Researcher: The target is a Cyanovirin-N domain-containing protein from Ceratopteris richardii: MTQVTTRNVIAAAAFLFLMAVSNADADCNFAETCKDIQLEGPGLVAVCKTKDGYDALAFIDLDLEIGNKDGQLVYPGTGFSLSCSRIELIDGHVLSAYCTKNFRFESSTSTIDLNNCFQNYNGKLLPCSGSVENAAE

The starting nanobody, numbered sequentially along its chain, is: QVQLVESGGGLVQAGGSLRLSCAASGSPYSIENWGWYRQAPGKERELVAAILYYFNVTYYADSVKGRFTISRDNAKNTVYLQMNSLKPEDTAVYYCAADMPSSPNDYWGQGTQVTVSS

Computed backbone of the complex, before any changes:
């Protein structure tokens, strides 16, 4: 049935470790295998280890993944940099920004741990779907 | 099929300069993201420099900052590595790599030898 590869086949007891397109063993926590992590505008740039063991430059545009909901950084979302300022990265994986509130014309500092949002998949930064929705709230 | 060909390697004395080129053929579009890697005998392959289309971001390994400059010419589908103030420890085979939108894997050149004599 699922003969994707011997490496990628994940079978449980009679059933079900079907292959997602992304590796079923993938965890979020991109910072565990990435270094030199920095922001370039709203983009996250890092040097991430590939499965073959060498370092690759990886990038993900946070404006496609992170939003501002009433002064709070949220994932999933979009466009946070349009209404947030003082954007910085703490400890290589916590995004911090000063974000406007929609209904009060006020702003607040908000943080979101990008380790709950992204994975390093073979030297590329990608969303991690399971943790993403939970971490954003 | 996309093919990457490096050129510009050779033998140079310490303190000298070399310019590496890597040209892509067989791609129907401009390559957006490029990297230069090197591997010396007995060492792991290391990322030396990279250039991304996004915000024209460049990356340099600490060992080459201020001495090496990556640049690209999109019209020629070519990336360059200008290497100045070369040191014997820069001796390695240099590889270019390209990230293609249509492929899950990077494309690699065959490598060009750079030898820096003391």
């Amino acid at each position: 049935m699922t003969q994707v590869t011997t490496r990628n086949v994940i079978a449980a007891a009679a059933f079900l470790f079907l292959m997602a397109v992304s590796n079923a063993d993938a965890d979020c926590n991109f910072a565990e295998t990435c270094k030199d992590i920095q922001l370039e505008g709203p983009g996250l740039v890092a040097v991430c280890k590939t499965k073959d063991g060498y370092d690759a430059l990886a990038f993900i545009d946070l404006d496609l993944e992170i939003g501002n909901k009433d002064g709070q950084l949220v994932y999933p979302g979009t466009g946070f940099s349009l209404s947030c300022s003082r954007i910085e990265l703490i400890d290589g994986h916590v995004l911090s920004a000063y974000c406007t509130k929609n209904f009060r014309f006020e702003s607040s500092t908000s943080t979101i741990d990008l380790n709950n949002c992204f994975q390093n998949y073979n030297g590329k930064l990608l969303p991690c779907s399971g943790s993403v929705e939970n971490a954003a709230e | 099929q996309v093919q990457l060909v490096e050129s510009g390697g050779g033998l140079v004395q310490a303190g000298g300069s070399l310019r590496l080129s890597c040209a892509a053929s067989g791609s129907p579009y401009s390559i957006e993201n490029w990297g230069w890697y090197r591997q010396a005998p007995g060492k792991e392959r290391e990322l030396v420099a990279a250039i991304l289309y996004y915000f024209n971001v460049t990356y340099y390994a600490d060992s080459v900052k201020g001495r090496f400059t990556i640049s690209r010419d999109n019209a020629k589908n070519t990336v360059y590595l200008q290497m100045n103030s070369l040191k014997p420890e820069d001796t390695a085979v240099y590889y270019c790599a390209a990230d293609m939108p249509s492929s899950p894997n990077d494309y690699w050149g065959q490598g060009t030898q750079v030898t820096v004599s003391s």

Modeller: All structures and outcomes here are computed predictions, not measurements.

Researcher: Is binder variant L52A+Y54F+D99A+D106I an upgrade or a downgrade?

Modeller: A predicted downgrade. Binder L52 rests against target L57 and F59, whereas alanine only grazes L57. Binder F54 keeps target F59 but loses D61, A99 gives up the salt bridge to target K124, and position 106 stays peripheral. The pose also shifts, costing binder Y59 its hydrogen bond to target D36. The lost contacts plausibly matter, but no single edit can be blamed.

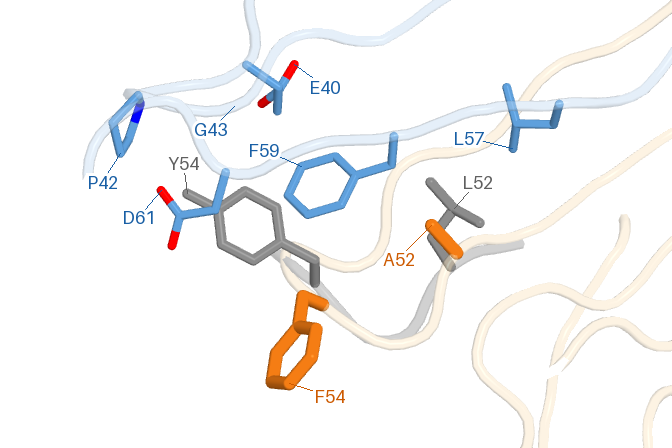
Binder edits Y54F and L52A, with old side chains gray, new ones orange and target residues, including L57, F59 and D61, blue. Throughout, dashed lines are the polar contacts of just the one model drawn; the text follows the consensus of the predictions, so the two can differ.

Researcher: True or false: L52Q+F55Y+V57G+D106H weakens the starting design.

Modeller: True, predicted binding is far weaker. Originally, binder L52 touches target L57 and F59, binder F55 meets target P42, and binder V57 meets target E40 and V45; binder D106 hardly participates. The variant cannot be placed reliably, so its contacts are unknown. Polar glutamine and tiny glycine may remove needed hydrophobic surface from CDR2.

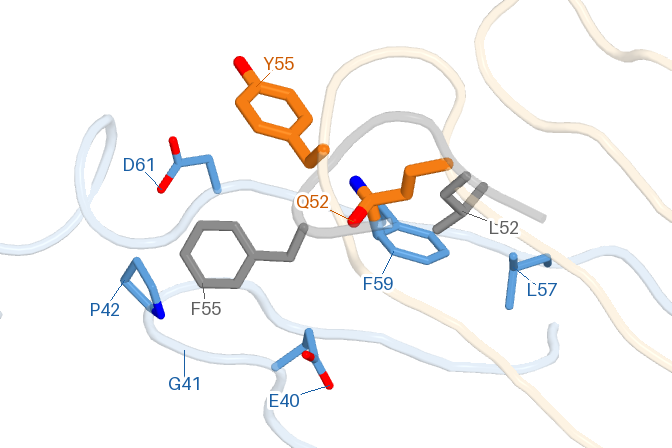
Binder edits F55Y and L52Q beside target P42, L57 and F59.

Researcher: Is binding better after L52F+Y59R, or not?

Modeller: No, it is predicted to be much worse. In the starting design, binder Y59 hydrogen-bonds to target D36 and lies against V47 and L57. Arginine could in principle pair with that aspartate, but no dependable pose emerges. Losing the tyrosine ring or crowding binder position 52 could each be responsible.

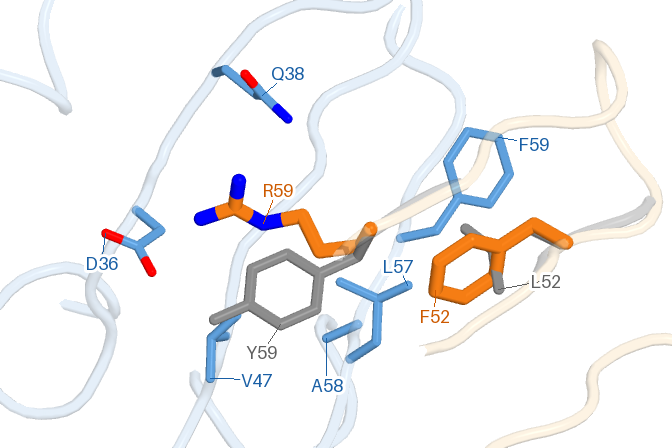
Binder edits Y59R and L52F, laid onto the earlier pose, near target D36, V47, L57 and F59.

Researcher: What is the net effect of S30L+Y54S+V57F+P104E?

Modeller: A net gain in predicted binding, so this becomes the template for the next step. In a shifted pose, binder F57 keeps valine's contacts with target E40 and V45 and adds Q38 and L57. Binder S54 gives up most of tyrosine's packing, L30 makes no lasting contact, and E104 only brushes target K124. The new ring's wider coverage of the target's strands may explain the gain, though that edit isn't isolated.

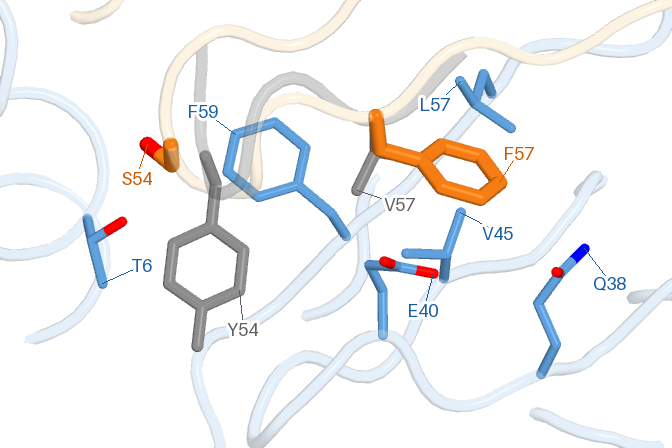
Binder edits V57F and Y54S, with the old binder laid onto the new pose, near target Q38, E40, V45, L57 and F59.

Researcher: Is Y59N an upgrade or a downgrade on that template?

Modeller: A downgrade, as modelled. Binder Y59 spans target V47 and L57, while asparagine reaches only L57. A short, polar side chain probably covers this hydrophobic patch less well.

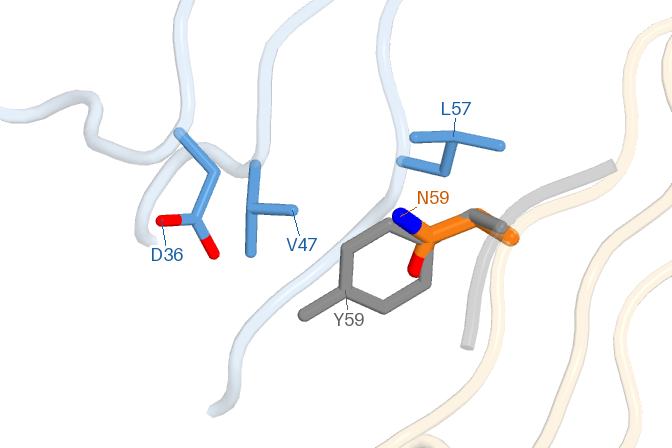
Binder edit Y59N beside target D36, V47 and L57.

Researcher: True or false: W34T+F55I makes a weaker binder.

Modeller: False, it is predicted to be stronger, and both edits join the template. Binder F55 touches target E40, G43, F59 and D61 in this pose; isoleucine keeps only E40 and F59. Binder position 34 has no stable contact before or after, while binder E104 gains packing and a hydrogen bond with target Y121. Contacts at the edited positions don't explain the improvement, which may be indirect.

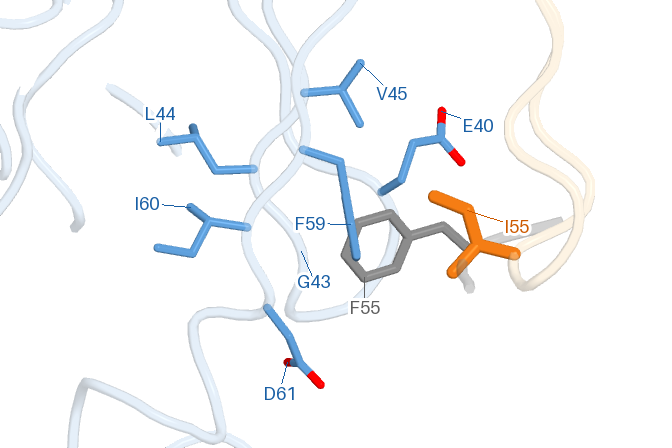
Binder edit F55I beside target E40, G43, F59 and D61.

Researcher: Does N33W improve binding, or not?

Modeller: Yes, predicted binding improves, and the edit is kept. Binder N33 hydrogen-bonds to the backbone of target L57. Tryptophan also makes that bond and adds packing against target A56 and L57, so it likely helps by combining a hydrogen-bond donor with a broad ring. Elsewhere, the backbone of binder M100 bonds to target K124, and binder E104 forms a salt bridge with target K51, though binder F57 and E104 each lose some packing.

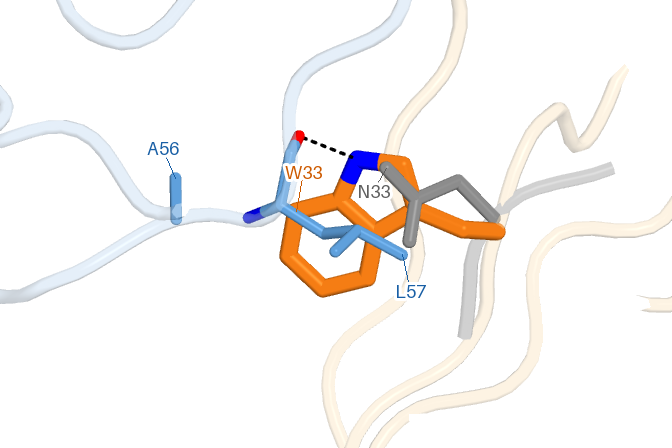
Binder edit N33W, with the old binder laid onto the new pose, beside target A56 and L57.

Researcher: What is the net effect of L52E+Y59F?

Modeller: A net loss in computed binding, so the template stands. Binder E52 still touches target F59 and adds L57, but puts a charge against hydrophobic side chains. Binder F59 keeps the packing against target D36 and V47 but lacks the hydroxyl that bonds to D36. Either edit could account for the loss.

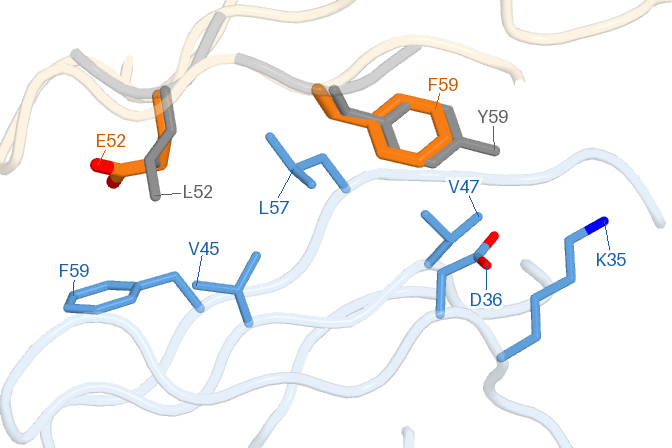
Binder edits Y59F and L52E near target D36, V47, L57 and F59.

Researcher: And L52G alone: upgrade or downgrade?

Modeller: A large predicted downgrade. Binder L52 leans on target F59, whereas glycine holds no contact, and binder I55 loses target E40 too. This single edit suggests that leucine supplies important hydrophobic packing, although glycine may also loosen the loop.

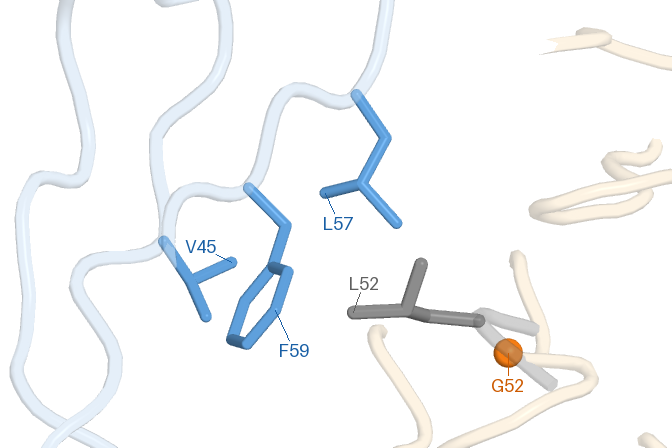
Binder edit L52G beside target V45, L57 and F59.

Researcher: True or false: I51A+D99I weakens binding.

Modeller: True, and by a wide margin in the prediction. Binder position 99 trades its salt bridge with target K124 for packing against target L57. The pose moves, and binder W33 loses its hold on target A56 and L57, hydrogen bond included. Binder position 51 has no consistent target contact either way, but shrinking it might undermine CDR2 from within. The two effects can't be separated here.

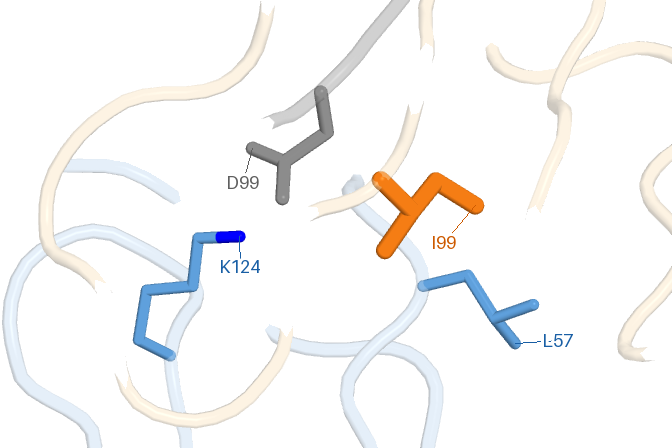
Binder edit D99I with target L57 and K124.

Researcher: Is binding better after M100I+P101V?

Modeller: Not better; it is predicted to be about the same, and the template stays. Binder M100 has a backbone hydrogen bond to target K124, which binder P101 just skims. Neither replacement keeps a regular contact, suggesting that these interactions are dispensable.

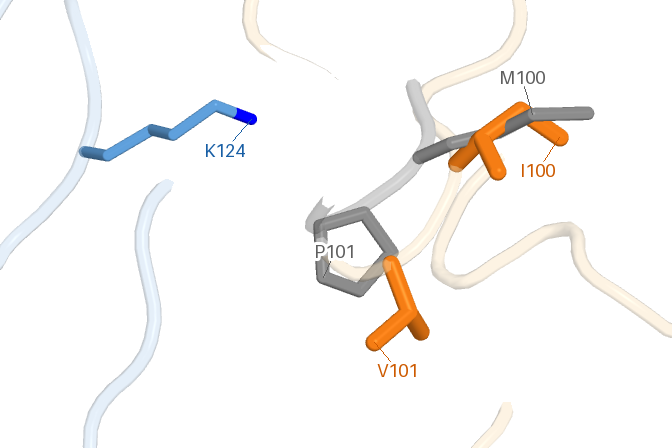
Binder edits M100I and P101V near target K124.

Researcher: What is the net effect of D99K?

Modeller: Essentially none on predicted binding, so the template keeps D99. Lysine loses the salt bridge but still lies against target K124, and the backbone hydrogen bond to K124 passes from binder M100 to P101. The charge pair therefore seems unnecessary, and its loss alone is unlikely to explain the earlier setbacks involving D99A and D99I.

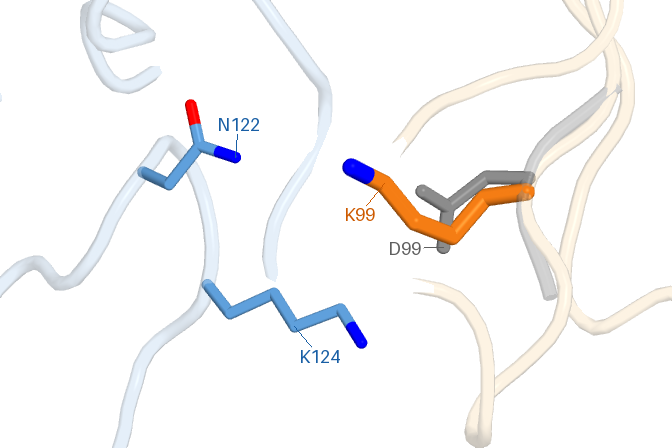
Binder edit D99K beside target N122 and K124.

Researcher: Is S54P+D106G an upgrade or a downgrade?

Modeller: A steep downgrade in the prediction. Binder D106 hydrogen-bonds to target Y54 in this template, and glycine loses that bond. Binder S54 only grazes target F59, so proline forfeits little contact, but its rigid backbone could distort CDR2. Several binder residues gain packing against target L57, evidently without compensating. Either edit may be the costly one.

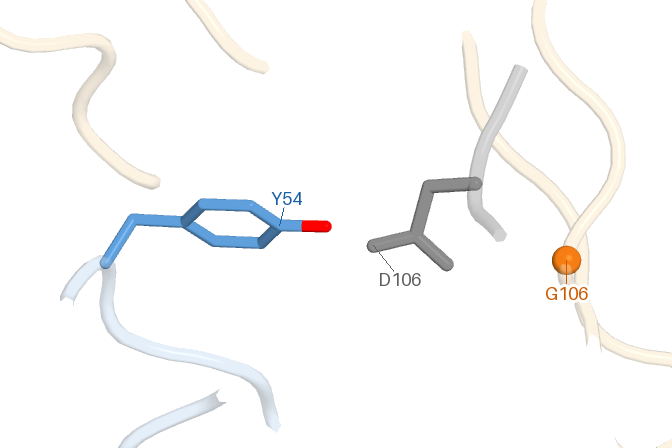
Binder edit D106G beside target Y54.

Researcher: True or false: L52Y+F57E gives a weaker binder.

Modeller: True, it is expected to be far weaker. In the template, binder L52 meets target F59, and binder F57 covers target Q38, E40 and V45. The variant has no trustworthy pose to inspect. Glutamate might be repelled by target E40, and tyrosine might be too bulky for leucine's place.

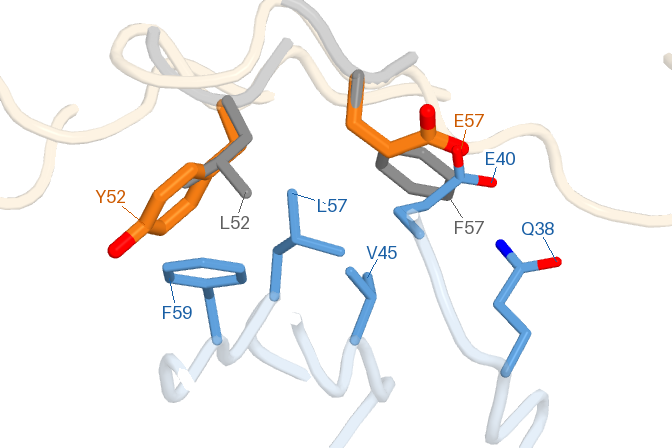
Binder edits F57E and L52Y near target Q38, E40, V45 and F59.

Researcher: Is binding better after F57Y, or not?

Modeller: Not better; predicted binding barely shifts, so the template keeps F57. Tyrosine preserves the packing against target Q38, E40 and V45, reaches target L57 and hydrogen-bonds to Q38. The ring seems to do the work, with the new bond perhaps only replacing one to water.

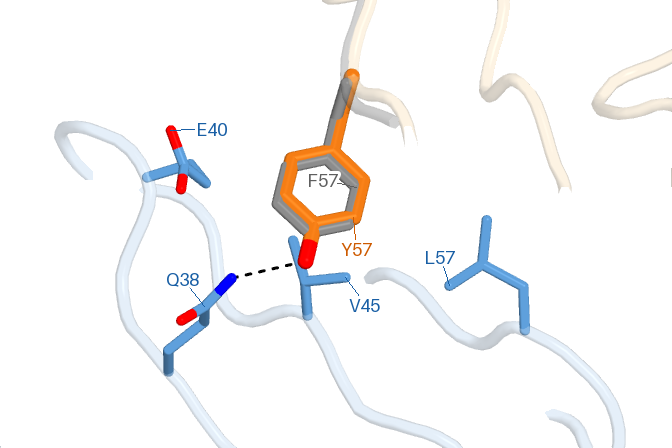
Binder edit F57Y beside target Q38, E40, V45 and L57.

Researcher: Which design is best overall?

Modeller: The one carrying S30L+N33W+W34T+Y54S+F55I+V57F+P104E. Its interface is confidently modelled, and it is predicted to bind far better than the start: QVQLVESGGGLVQAGGSLRLSCAASGSPYLIEWTGWYRQAPGKERELVAAILYSINFTYYADSVKGRFTISRDNAKNTVYLQMNSLKPEDTAVYYCAADMPSSENDYWGQGTQVTVSS

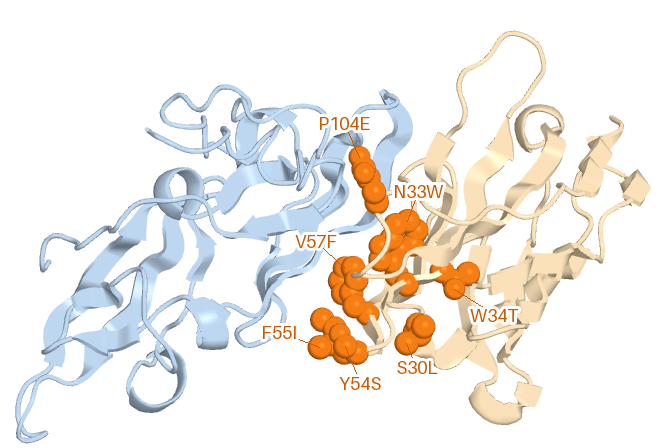
The whole final complex, with the target pale blue, the binder pale orange and side chains that differ from the start as orange spheres.

Researcher: What does this target want from a binder?

Modeller: The predictions favor hydrophobic and aromatic cover over its strands, supported by hydrogen bonds. Single edits make the clearest case for binder W33 against target A56 and L57, binder L52 against target F59, and binder Y59 by target V47 and D36. At binder position 57, phenylalanine or tyrosine suits target Q38, E40 and V45.

Binder framework residues Y37 and W108 touch target Y54, and binder A50 touches target L57, though none is varied. Binder I55 against target E40 and F59, and binder D106 bonded to target Y54, look worth keeping, on evidence from combined edits only. The contacts around target K124 are more forgiving.

The predictions argue against glycine at binder position 52, and every other replacement tried there also belongs to a losing variant. They likewise disfavor removing the ring at binder position 59. Less certainly, they warn against glycine or glutamate at binder 57, proline at 54, and alanine at 51, or alanine or isoleucine at 99.